Target, an ApeI dehydratase-like domain-containing protein: MLEFDSVDWSDQPPQLVARCRLRADLASFRGHFPSRPLLPAVSQLLIVQDLAARRWGPIVAASRFKFIAPLVPGDTLTVRITPRAASRLDVEIIKQENVATKGTLTVAEP

Starting antibody Fv, with each chain numbered sequentially: VH: EVQLQQSGAELVKPGASVKLSCTASGFPVSSHKIHWVKQRPEKGLEWIGRISAFYDSIKYDPKFQDKATITADTSSNTAYLQLSSLTSEDTAVYYCAGATPDGLEYWGQGTTLTVSS VL: DIQMTQSPASLSASVGETVTITCRASGNIYNELAWYQQKQGKSPQLLVYNANNLADGVPSRFSGSGSGTQYSLKINSLQPEDFGSYYCQHTSNYPTTFGGGTKLEIK

Co-folded model of the target and the binder:
């Protein structure tokens, strides 16, 4: 699984900010368009779900995910996870300075 | 301000063990992978290994795998490098460094270890 | 494991000269290469990342280039503060090894 190079808490706005470089040898690129590798949607969901769960505990739902631009080897990613009311987390995956993926995660209630 | 503060110089005898510390300030030690780098007198830099306290994940250069043990304690915000069965080859400055996607961006000041009989 | 061969091991130059330091990797590292500067008695500092991007605050007289297995750091118009040691490091896979270093001395 992809491990982020840095994971920080930002205060403006309050959010978790994680950054990594997508390495060419990442196993998730195998089997997805060998001549044009990309990070599959299911891998993106697993990565952001794992990241969020380490901060907020178990994730019980993912909803309204849009996969706007492909994520490819060599990209530097910024993931922003912003807590909202009602145990909702807003998620963005940013490639360079553009949103490539966005959606919502729901945290299990205590 | 982001800072890595390393423990003070050590003078130890061959065969002993030592534990070097690297305390983060301005960020949680889990926010960055913490790398350890060895530099012997008049020698270059050698990568020892790194820890991610966030992922509970450790990697070593194989040449150090039986020499070094890397740990972290999030409650004290400190990463550690333990060196065992010390010999004169372990005399060096040891650096800790915090990683970003760009590389080793935050460096401690270094800890000098001298192994002498 | 990838081995980095850095050359030259030492280099003497005068203020104002242009110098080039090279690193060769034993396998393709896909531009995942950093350059560090270490001044006497100080910790290393990141200069270049991803082969050709300058770290924040690094003067434009520094430049990185290369691809595949061959990489270079060029310093134009050397200044007194540029003398010291330089290291490359690949970051393509673990272990992330350093080159042997280049000591840049005043002529």
């Amino acid at each position: 699984m992809l491990e982020f190079d840095s994971v920080d808490w930002s205060d403006q706005p309050p959010q978790l900010v994680a950054r990594c470089r997508l390495r060419a040898d990442l196993a998730s690129f195998r089997g997805h368009f060998p001549s044009r590798p990309l990070l599959p949607a299911v891998s993106q969901l697993l990565i952001v779900q794992d990241l969020a769960a380490r901060r907020w505990g178990p994730i019980v739902a993912a909803s309204r995910f849009k996969f706007i631009a492909p994520l490819v080897p060599g990209d530097t990613l910024t993931v922003r996870i912003t807590p909202r009311a009602a145990s909702r987390l807003d998620v963005e995956i940013i490639k360079q300075e553009n949103v490539a993926t966005k959606g919502t995660l729901t945290v299990a209630e205590p | 301000e982001v800072q890595l503060q390393q423990s003070g110089a050590e003078l130890v005898k061959p065969g002993a063990s030592v534990k070097l510390s690297c305390t983060a300030s301005g960020f949680p030690v889990s926010s960055h992978k913490i790398h350890w780098v060895k530099q012997r007198p008049e020698k270059g830099l050698e990568w020892i290994g790194r820890i991610s306290a966030f992922y509970d994940s450790i990697k070593y250069d194989p040449k150090f795998q039986d020499k070094a043990t890397i740990t972290a304690d999030t409650s004290s915000n400190t990463a550690y490098l333990q060196l065992s069965s010390l010999t004169s080859e372990d005399t060096a400055v040891y650096y800790c460094a915090g990683a970003t996607p760009d590389g080793l961006e935050y460096w401690g000041q270094g800890t000098t270890l001298t192994v002498s009989s | 494991d990838i081995q980095m061969t850095q050359s030259p091991a030492s280099l003497s130059a005068s203020v104002g000269e242009t110098v080039t330091i090279t690193c060769r990797a034993s396998g393709n590292i896909y531009n995942e290469l950093a350059w560090y500067q270490q001044k006497q008695g100080k910790s290393p500092q990141l200069l270049v990342y991803n082969a050709n991007n300058l770290a924040d605050g690094v003067p434009s007289r520094f430049s990185g280039s290369g691809s595949g297995t061959q990489y270079s750091l060029k310093i134009n118009s050397l200044q007194p503060e540029d003398f010291g040691s330089y290291y490359c490091q690949h970051t393509s896979n673990y272990p992330t090894t350093f080159g042997g270093g280049t000591k840049l001395e005043i002529k």

All structures and outcomes here came from model predictions, and none was measured in an experiment.

Trial 1 combined heavy-chain H32T with light-chain E32Y and T91W. Predicted affinity fell far below that of the starting design, which was kept. In CDR-H1, histidine had rested against target S6, whereas threonine only grazed target D5 and S6, and neighbouring heavy-chain S31 lost a hydrogen bond to the target V7 backbone. The CDR-L1 tyrosine kept glutamate's contact with target R21, reached target R23 and G74, and hydrogen-bonded to the backbone of target L22 and G74. The CDR-L3 tryptophan, like threonine, hardly met target R23. Extra contacts did not rescue this combination, and no single replacement could be blamed.

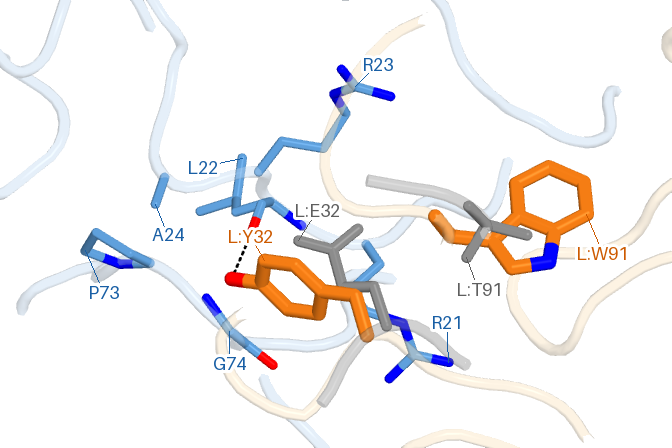
Light-chain E32Y and T91W near target R21, L22, R23 and G74, with old side chains gray, new ones orange and target residues blue. Throughout, dashed lines are the polar contacts of just the one model drawn; a bond that most other predictions lack is treated as absent in the text.

Trial 2 tested heavy-chain H32R, and for this variant the predicted affinity improved. Arginine preserved histidine's packing against target S6 and added a salt bridge to target D8. Its long, positively charged side chain probably suited this acidic strand. Heavy-chain S31 lost the same hydrogen bond as in trial 1, so that bond appeared dispensable. H32R was carried forward.

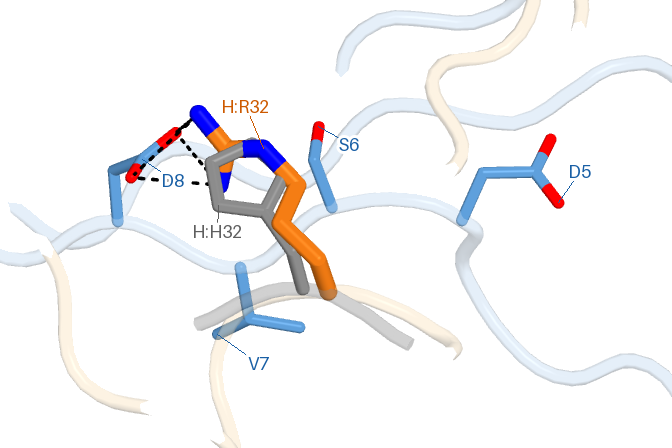
Heavy-chain H32R beside target D5, S6, V7 and D8.

In trial 3, the model suggested that light-chain Y30F made little difference to recognition of the target. Both rings lay against target A24 from CDR-L1, so the tyrosine hydroxyl seemed to contribute little. Heavy-chain P101 gained a backbone hydrogen bond to target R21 without evident benefit, and the tyrosine stayed.

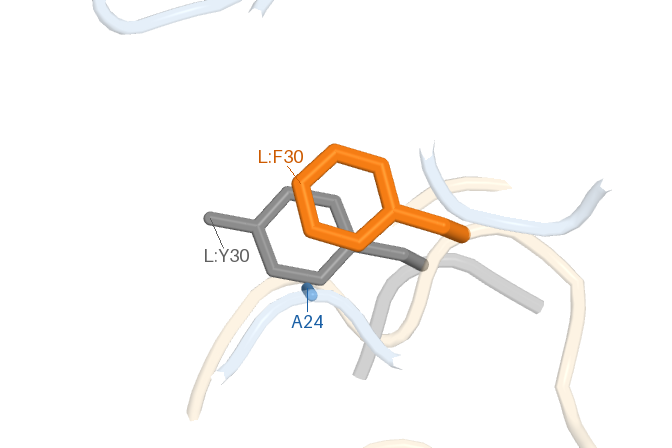
Light-chain Y30F next to target A24.

Trial 4 brought together heavy-chain S31Y, R32I and S57R. Predicted affinity dropped sharply against the best design so far. The model could not place this antibody reliably, so only the old contacts offered clues. Heavy-chain S31 had paired backbone to backbone with target V7, heavy-chain R32 had bridged to target D8, and heavy-chain S57 had hydrogen-bonded to target E3. Isoleucine could not supply that salt bridge, though the two bulky replacements for serine may also have mattered.

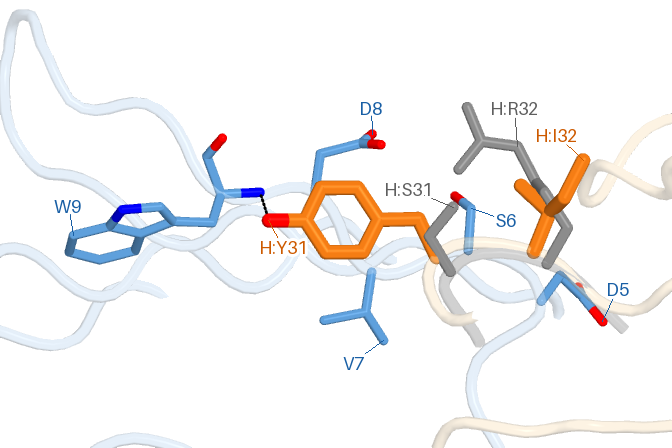
Heavy-chain S31Y and R32I along target D5 through W9.

For the trial 5 variant, carrying heavy-chain K33Y and T100Q with light-chain Y30M, computed affinity declined. The CDR-H1 lysine had lain against target E3 and D5, forming a salt bridge with the latter. Tyrosine still made hydrogen bonds with both residues but lacked the charge, a plausible cost that this trial did not isolate. In CDR-H3, glutamine exchanged a marginal contact with target D5 for one with target S6. The light-chain methionine gave up packing against target A24 and made a backbone hydrogen bond to target R21.

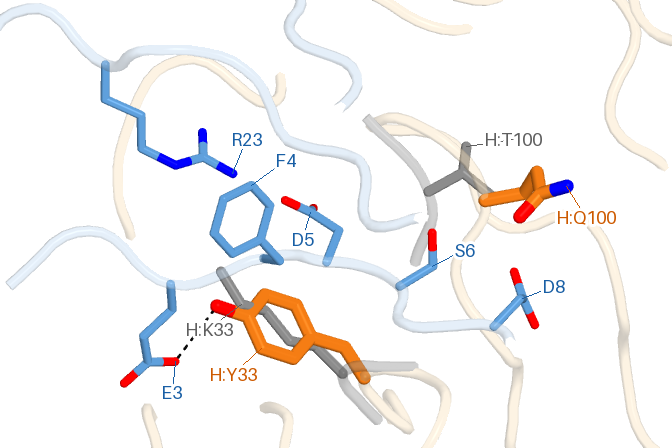
Heavy-chain K33Y and T100Q near target E3, D5 and S6.

Trial 6 paired heavy-chain F54Q with light-chain T91W, which the model suggested severely hindered recognition. No dependable binding arrangement emerged. The CDR-H2 phenylalanine had nestled against target V7, L51 and R54, and a flexible, polar glutamine was probably a poor match for that largely nonpolar surface. However, the light-chain tryptophan, replacing a threonine that only skimmed target R23, had also been part of the large loss in trial 1 and remained a suspect.

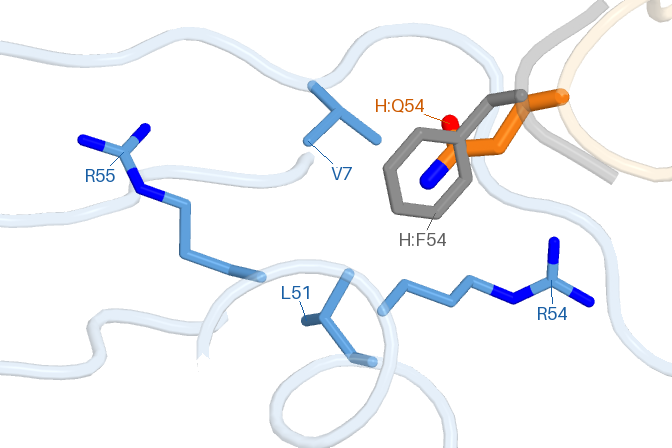
Heavy-chain F54Q with target V7, L51, R54 and R55.

Trial 7 made the single replacement heavy-chain S57D, and predicted affinity diminished relative to the best design so far. Serine in CDR-H2 had hydrogen-bonded to target E3. Aspartate lost that bond and set a negative charge beside the glutamate, making repulsion a likely contributor. A new salt bridge from heavy-chain K33 to target E3 apparently did not compensate.

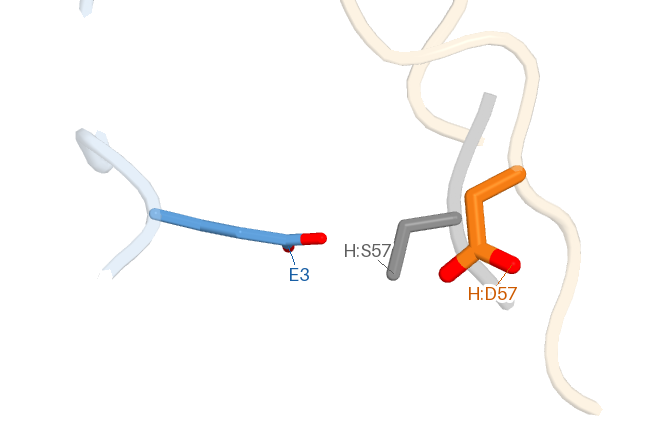
Heavy-chain S57D beside target E3.

For the trial 8 variant, heavy-chain Y55R with light-chain Y94F, modelled affinity declined steeply. The complex was too uncertain for new contacts to be read. The CDR-H2 tyrosine had pressed against target E3, F4 and R54 and hydrogen-bonded to the target F4 backbone, while the CDR-L3 tyrosine had only brushed target R23 and D25. That made the heavy-chain replacement the likelier cause, although neither was tested alone.

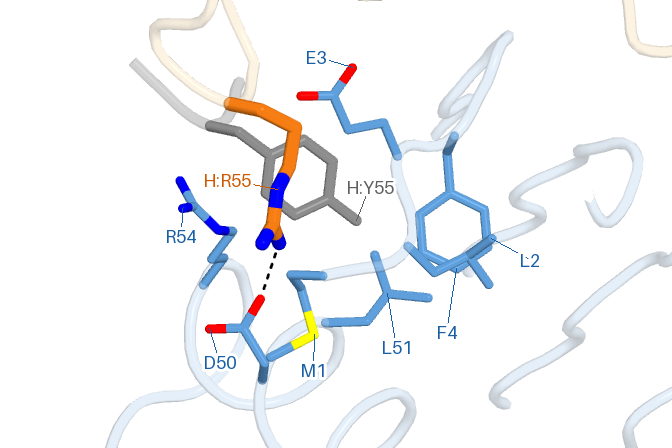
Heavy-chain Y55R among target E3, F4, L51 and R54.

In trial 9, the model suggested that heavy-chain P101Q with light-chain Y30E and N50E left recognition about the same. In CDR-H3, glutamine kept proline's contacts with target D5, R19 and C20 but not target T76. Light-chain E30 largely let go of target A24, while in CDR-L2 light-chain E50 turned a hydrogen bond with target R21 into a salt bridge. Heavy-chain K33 also lost packing against target E3 and D5. Gains and losses may have cancelled, and none of the replacements was kept.

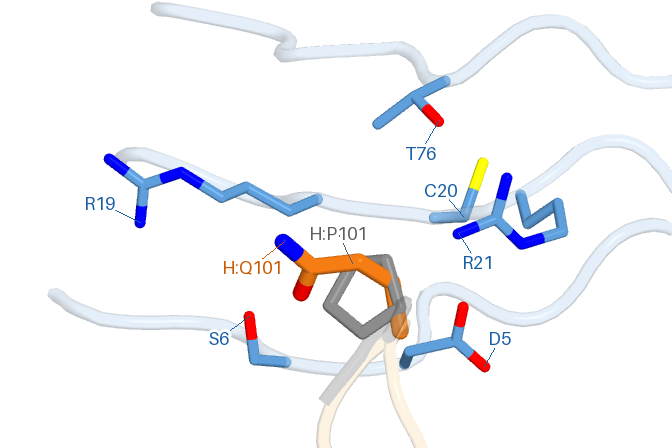
Heavy-chain P101Q near target D5, R19, C20 and T76.

Trial 10 tested heavy-chain K33S, and predicted affinity fell below that of the best design so far. Serine preserved the backbone pairing with target D5 but lost lysine's salt bridge to it, the packing against target E3 and D5, and the hydrogen bond to the target E3 backbone. Together with trial 5, this pointed to a need for both reach and positive charge here.

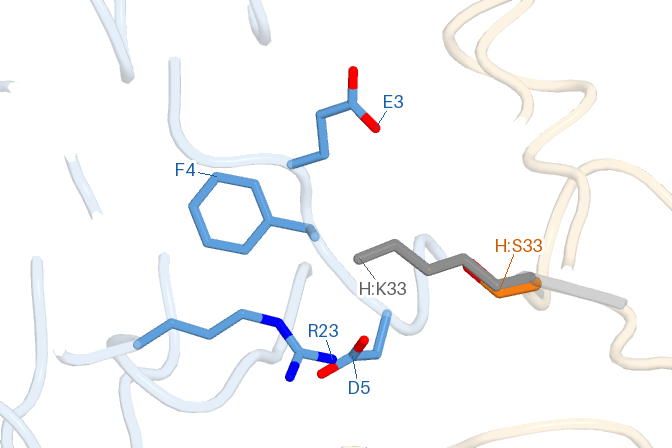
Heavy-chain K33S with target E3, F4, D5 and R23.

For light-chain N93D in trial 11, computed affinity held steady. Both side chains sat against target D25 from CDR-L3, although aspartate brought like charges together. A similar pairing had accompanied a loss in trial 7, and the contacts did not clearly explain the tolerance here. The asparagine stayed.

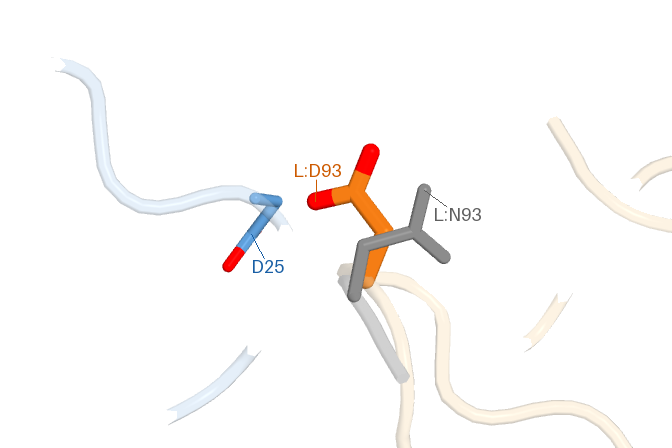
Light-chain N93D beside target D25.

Trial 12 introduced light-chain T91V and P95G, which the model suggested enhanced recognition. Valine, similar to threonine in size but nonpolar, settled against target R23, which threonine had scarcely reached. Neither proline nor glycine made lasting contact with the target. Nearby, light-chain N93 gained hydrogen bonds to target D25, and light-chain Y94 gained packing against it. Glycine may have let CDR-L3 adjust its shape, but the two contributions could not be separated. Both replacements were carried forward alongside heavy-chain H32R.

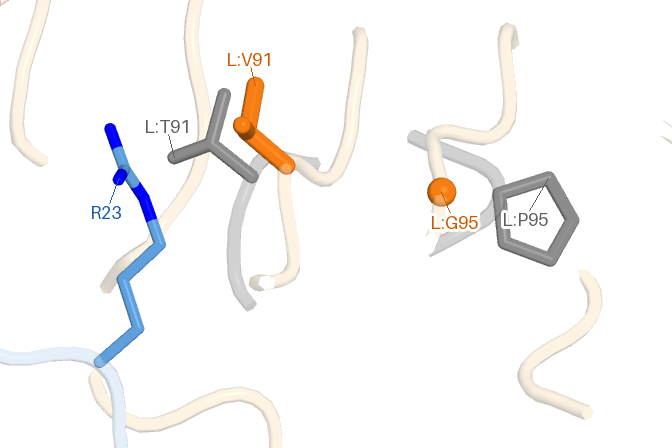
Light-chain T91V and P95G with target R23.

Trial 13 tested light-chain E32D, and predicted affinity remained about level with the best design so far. In this background, glutamate lay against target R23 and hydrogen-bonded to the target A24 backbone, and the shorter aspartate did the same. New contacts elsewhere, including those from light-chain N93 to target R23 and L26, brought no clear gain, so the replacement was not adopted in this trial.

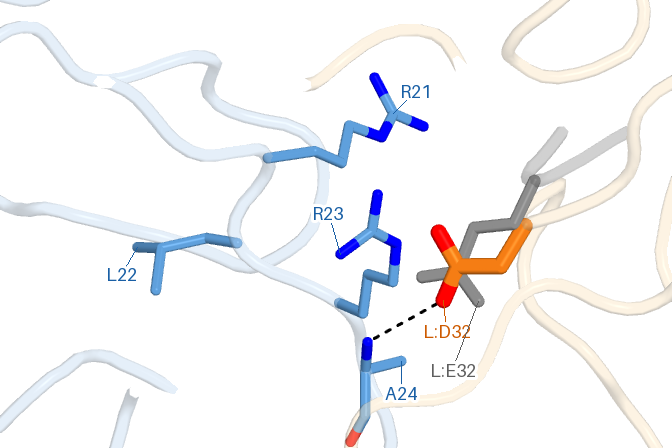
Light-chain E32D near target R21, R23 and A24.

For the trial 14 variant, combining heavy-chain S52A and F54Y with light-chain E32D, predicted affinity improved. Tyrosine kept phenylalanine's packing against target V7, L51 and R54 and hydrogen-bonded to the target L51 backbone, while a backbone hydrogen bond to target R54 passed to heavy-chain Y55. The CDR-H2 alanine, like serine, had only slight contact with target E3. This time light-chain D32 formed a salt bridge with target R23, which also gained a hydrogen bond from light-chain N50. Since E32D alone had been neutral, at least one heavy-chain replacement probably contributed. All three were carried forward.

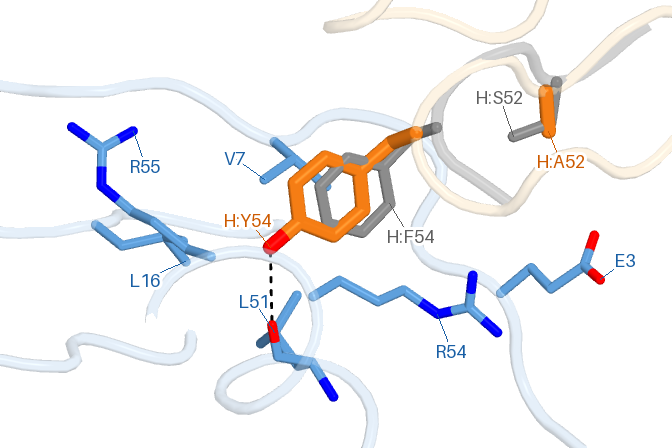
Heavy-chain F54Y and S52A with target E3, V7, L51 and R54.

In trial 15, the model suggested that light-chain Y30N had no clear effect on recognition. Asparagine still lay against target A24, so an aromatic ring seemed unnecessary there. Light-chain N50 lost its hydrogen bond to target R23, and heavy-chain P101 gained a backbone one to target R21. The tyrosine was kept.

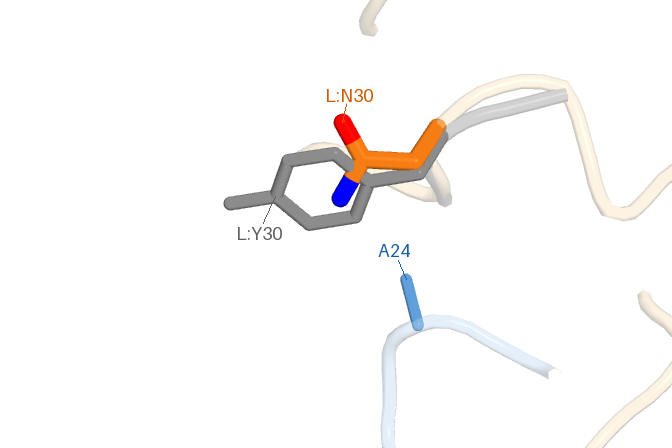
Light-chain Y30N next to target A24.

Trial 16 tested light-chain Y30D, which roughly retained the predicted affinity of the best design so far and was not adopted. Aspartate maintained tyrosine's contact with target A24, and light-chain N50 again lost its hydrogen bond to target R23 at no apparent cost. This contact with a small alanine seemed to demand little of the side chain.

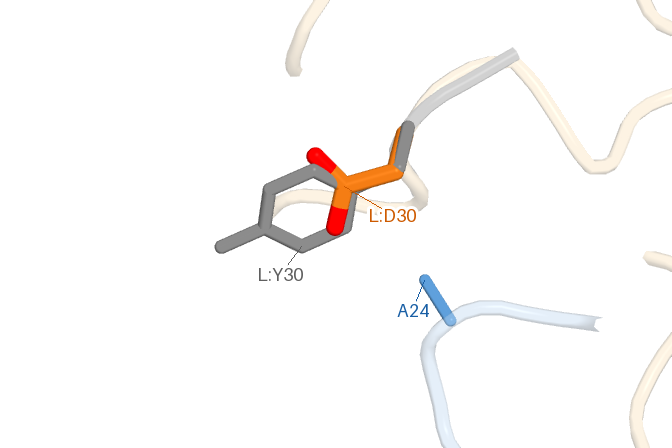
Light-chain Y30D next to target A24.

The overall best was the trial 14 design, carrying heavy-chain H32R, S52A and F54Y and light-chain E32D, T91V and P95G. Its interface was modelled with confidence, and it was predicted to bind far better than the starting antibody.

Final sequence: VH: EVQLQQSGAELVKPGASVKLSCTASGFPVSSRKIHWVKQRPEKGLEWIGRIAAYYDSIKYDPKFQDKATITADTSSNTAYLQLSSLTSEDTAVYYCAGATPDGLEYWGQGTTLTVSS VL: DIQMTQSPASLSASVGETVTITCRASGNIYNDLAWYQQKQGKSPQLLVYNANNLADGVPSRFSGSGSGTQYSLKINSLQPEDFGSYYCQHVSNYGTTFGGGTKLEIK

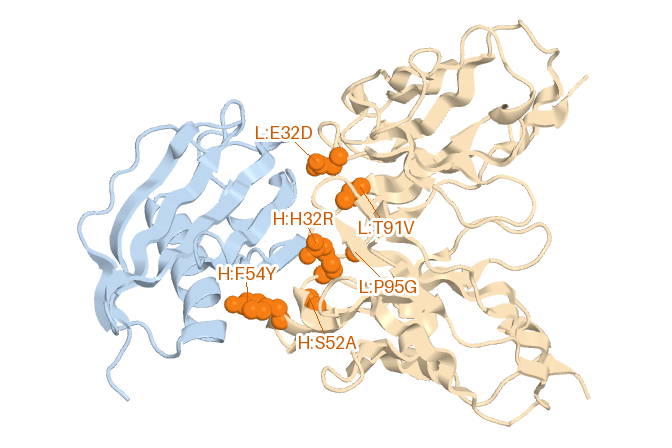
The whole final complex, with the target pale blue, the binder pale orange and side chains that differ from the start as orange spheres.

Against this target, the predictions favored long, positive side chains facing its acidic stretch: heavy-chain R32 at target D8, heavy-chain K33 at target D5, and the untested heavy-chain R50 at target E3. They also favored a small, neutral hydrogen-bonding residue at heavy-chain 57 and, on evidence from combined replacements, aromatic rings at heavy-chain 54 and 55 around target F4, V7, L51 and R54.

Target R21 and R23 were met by acidic partners, heavy-chain D102 and light-chain D32 respectively. The preferred CDR-L3 paired a compact, nonpolar light-chain V91 with G95, and the residues between them engaged target D25 and L26. Light-chain 30 tolerated aromatic, polar and acidic side chains.

The predictions argued against removing the heavy-chain K33 charge or putting an acid at heavy-chain 57. Less certainly, because these replacements came only in combinations, they also disfavored threonine or isoleucine at heavy-chain 32, tryptophan at light-chain 91, and the loss of either ring at heavy-chain 54 and 55.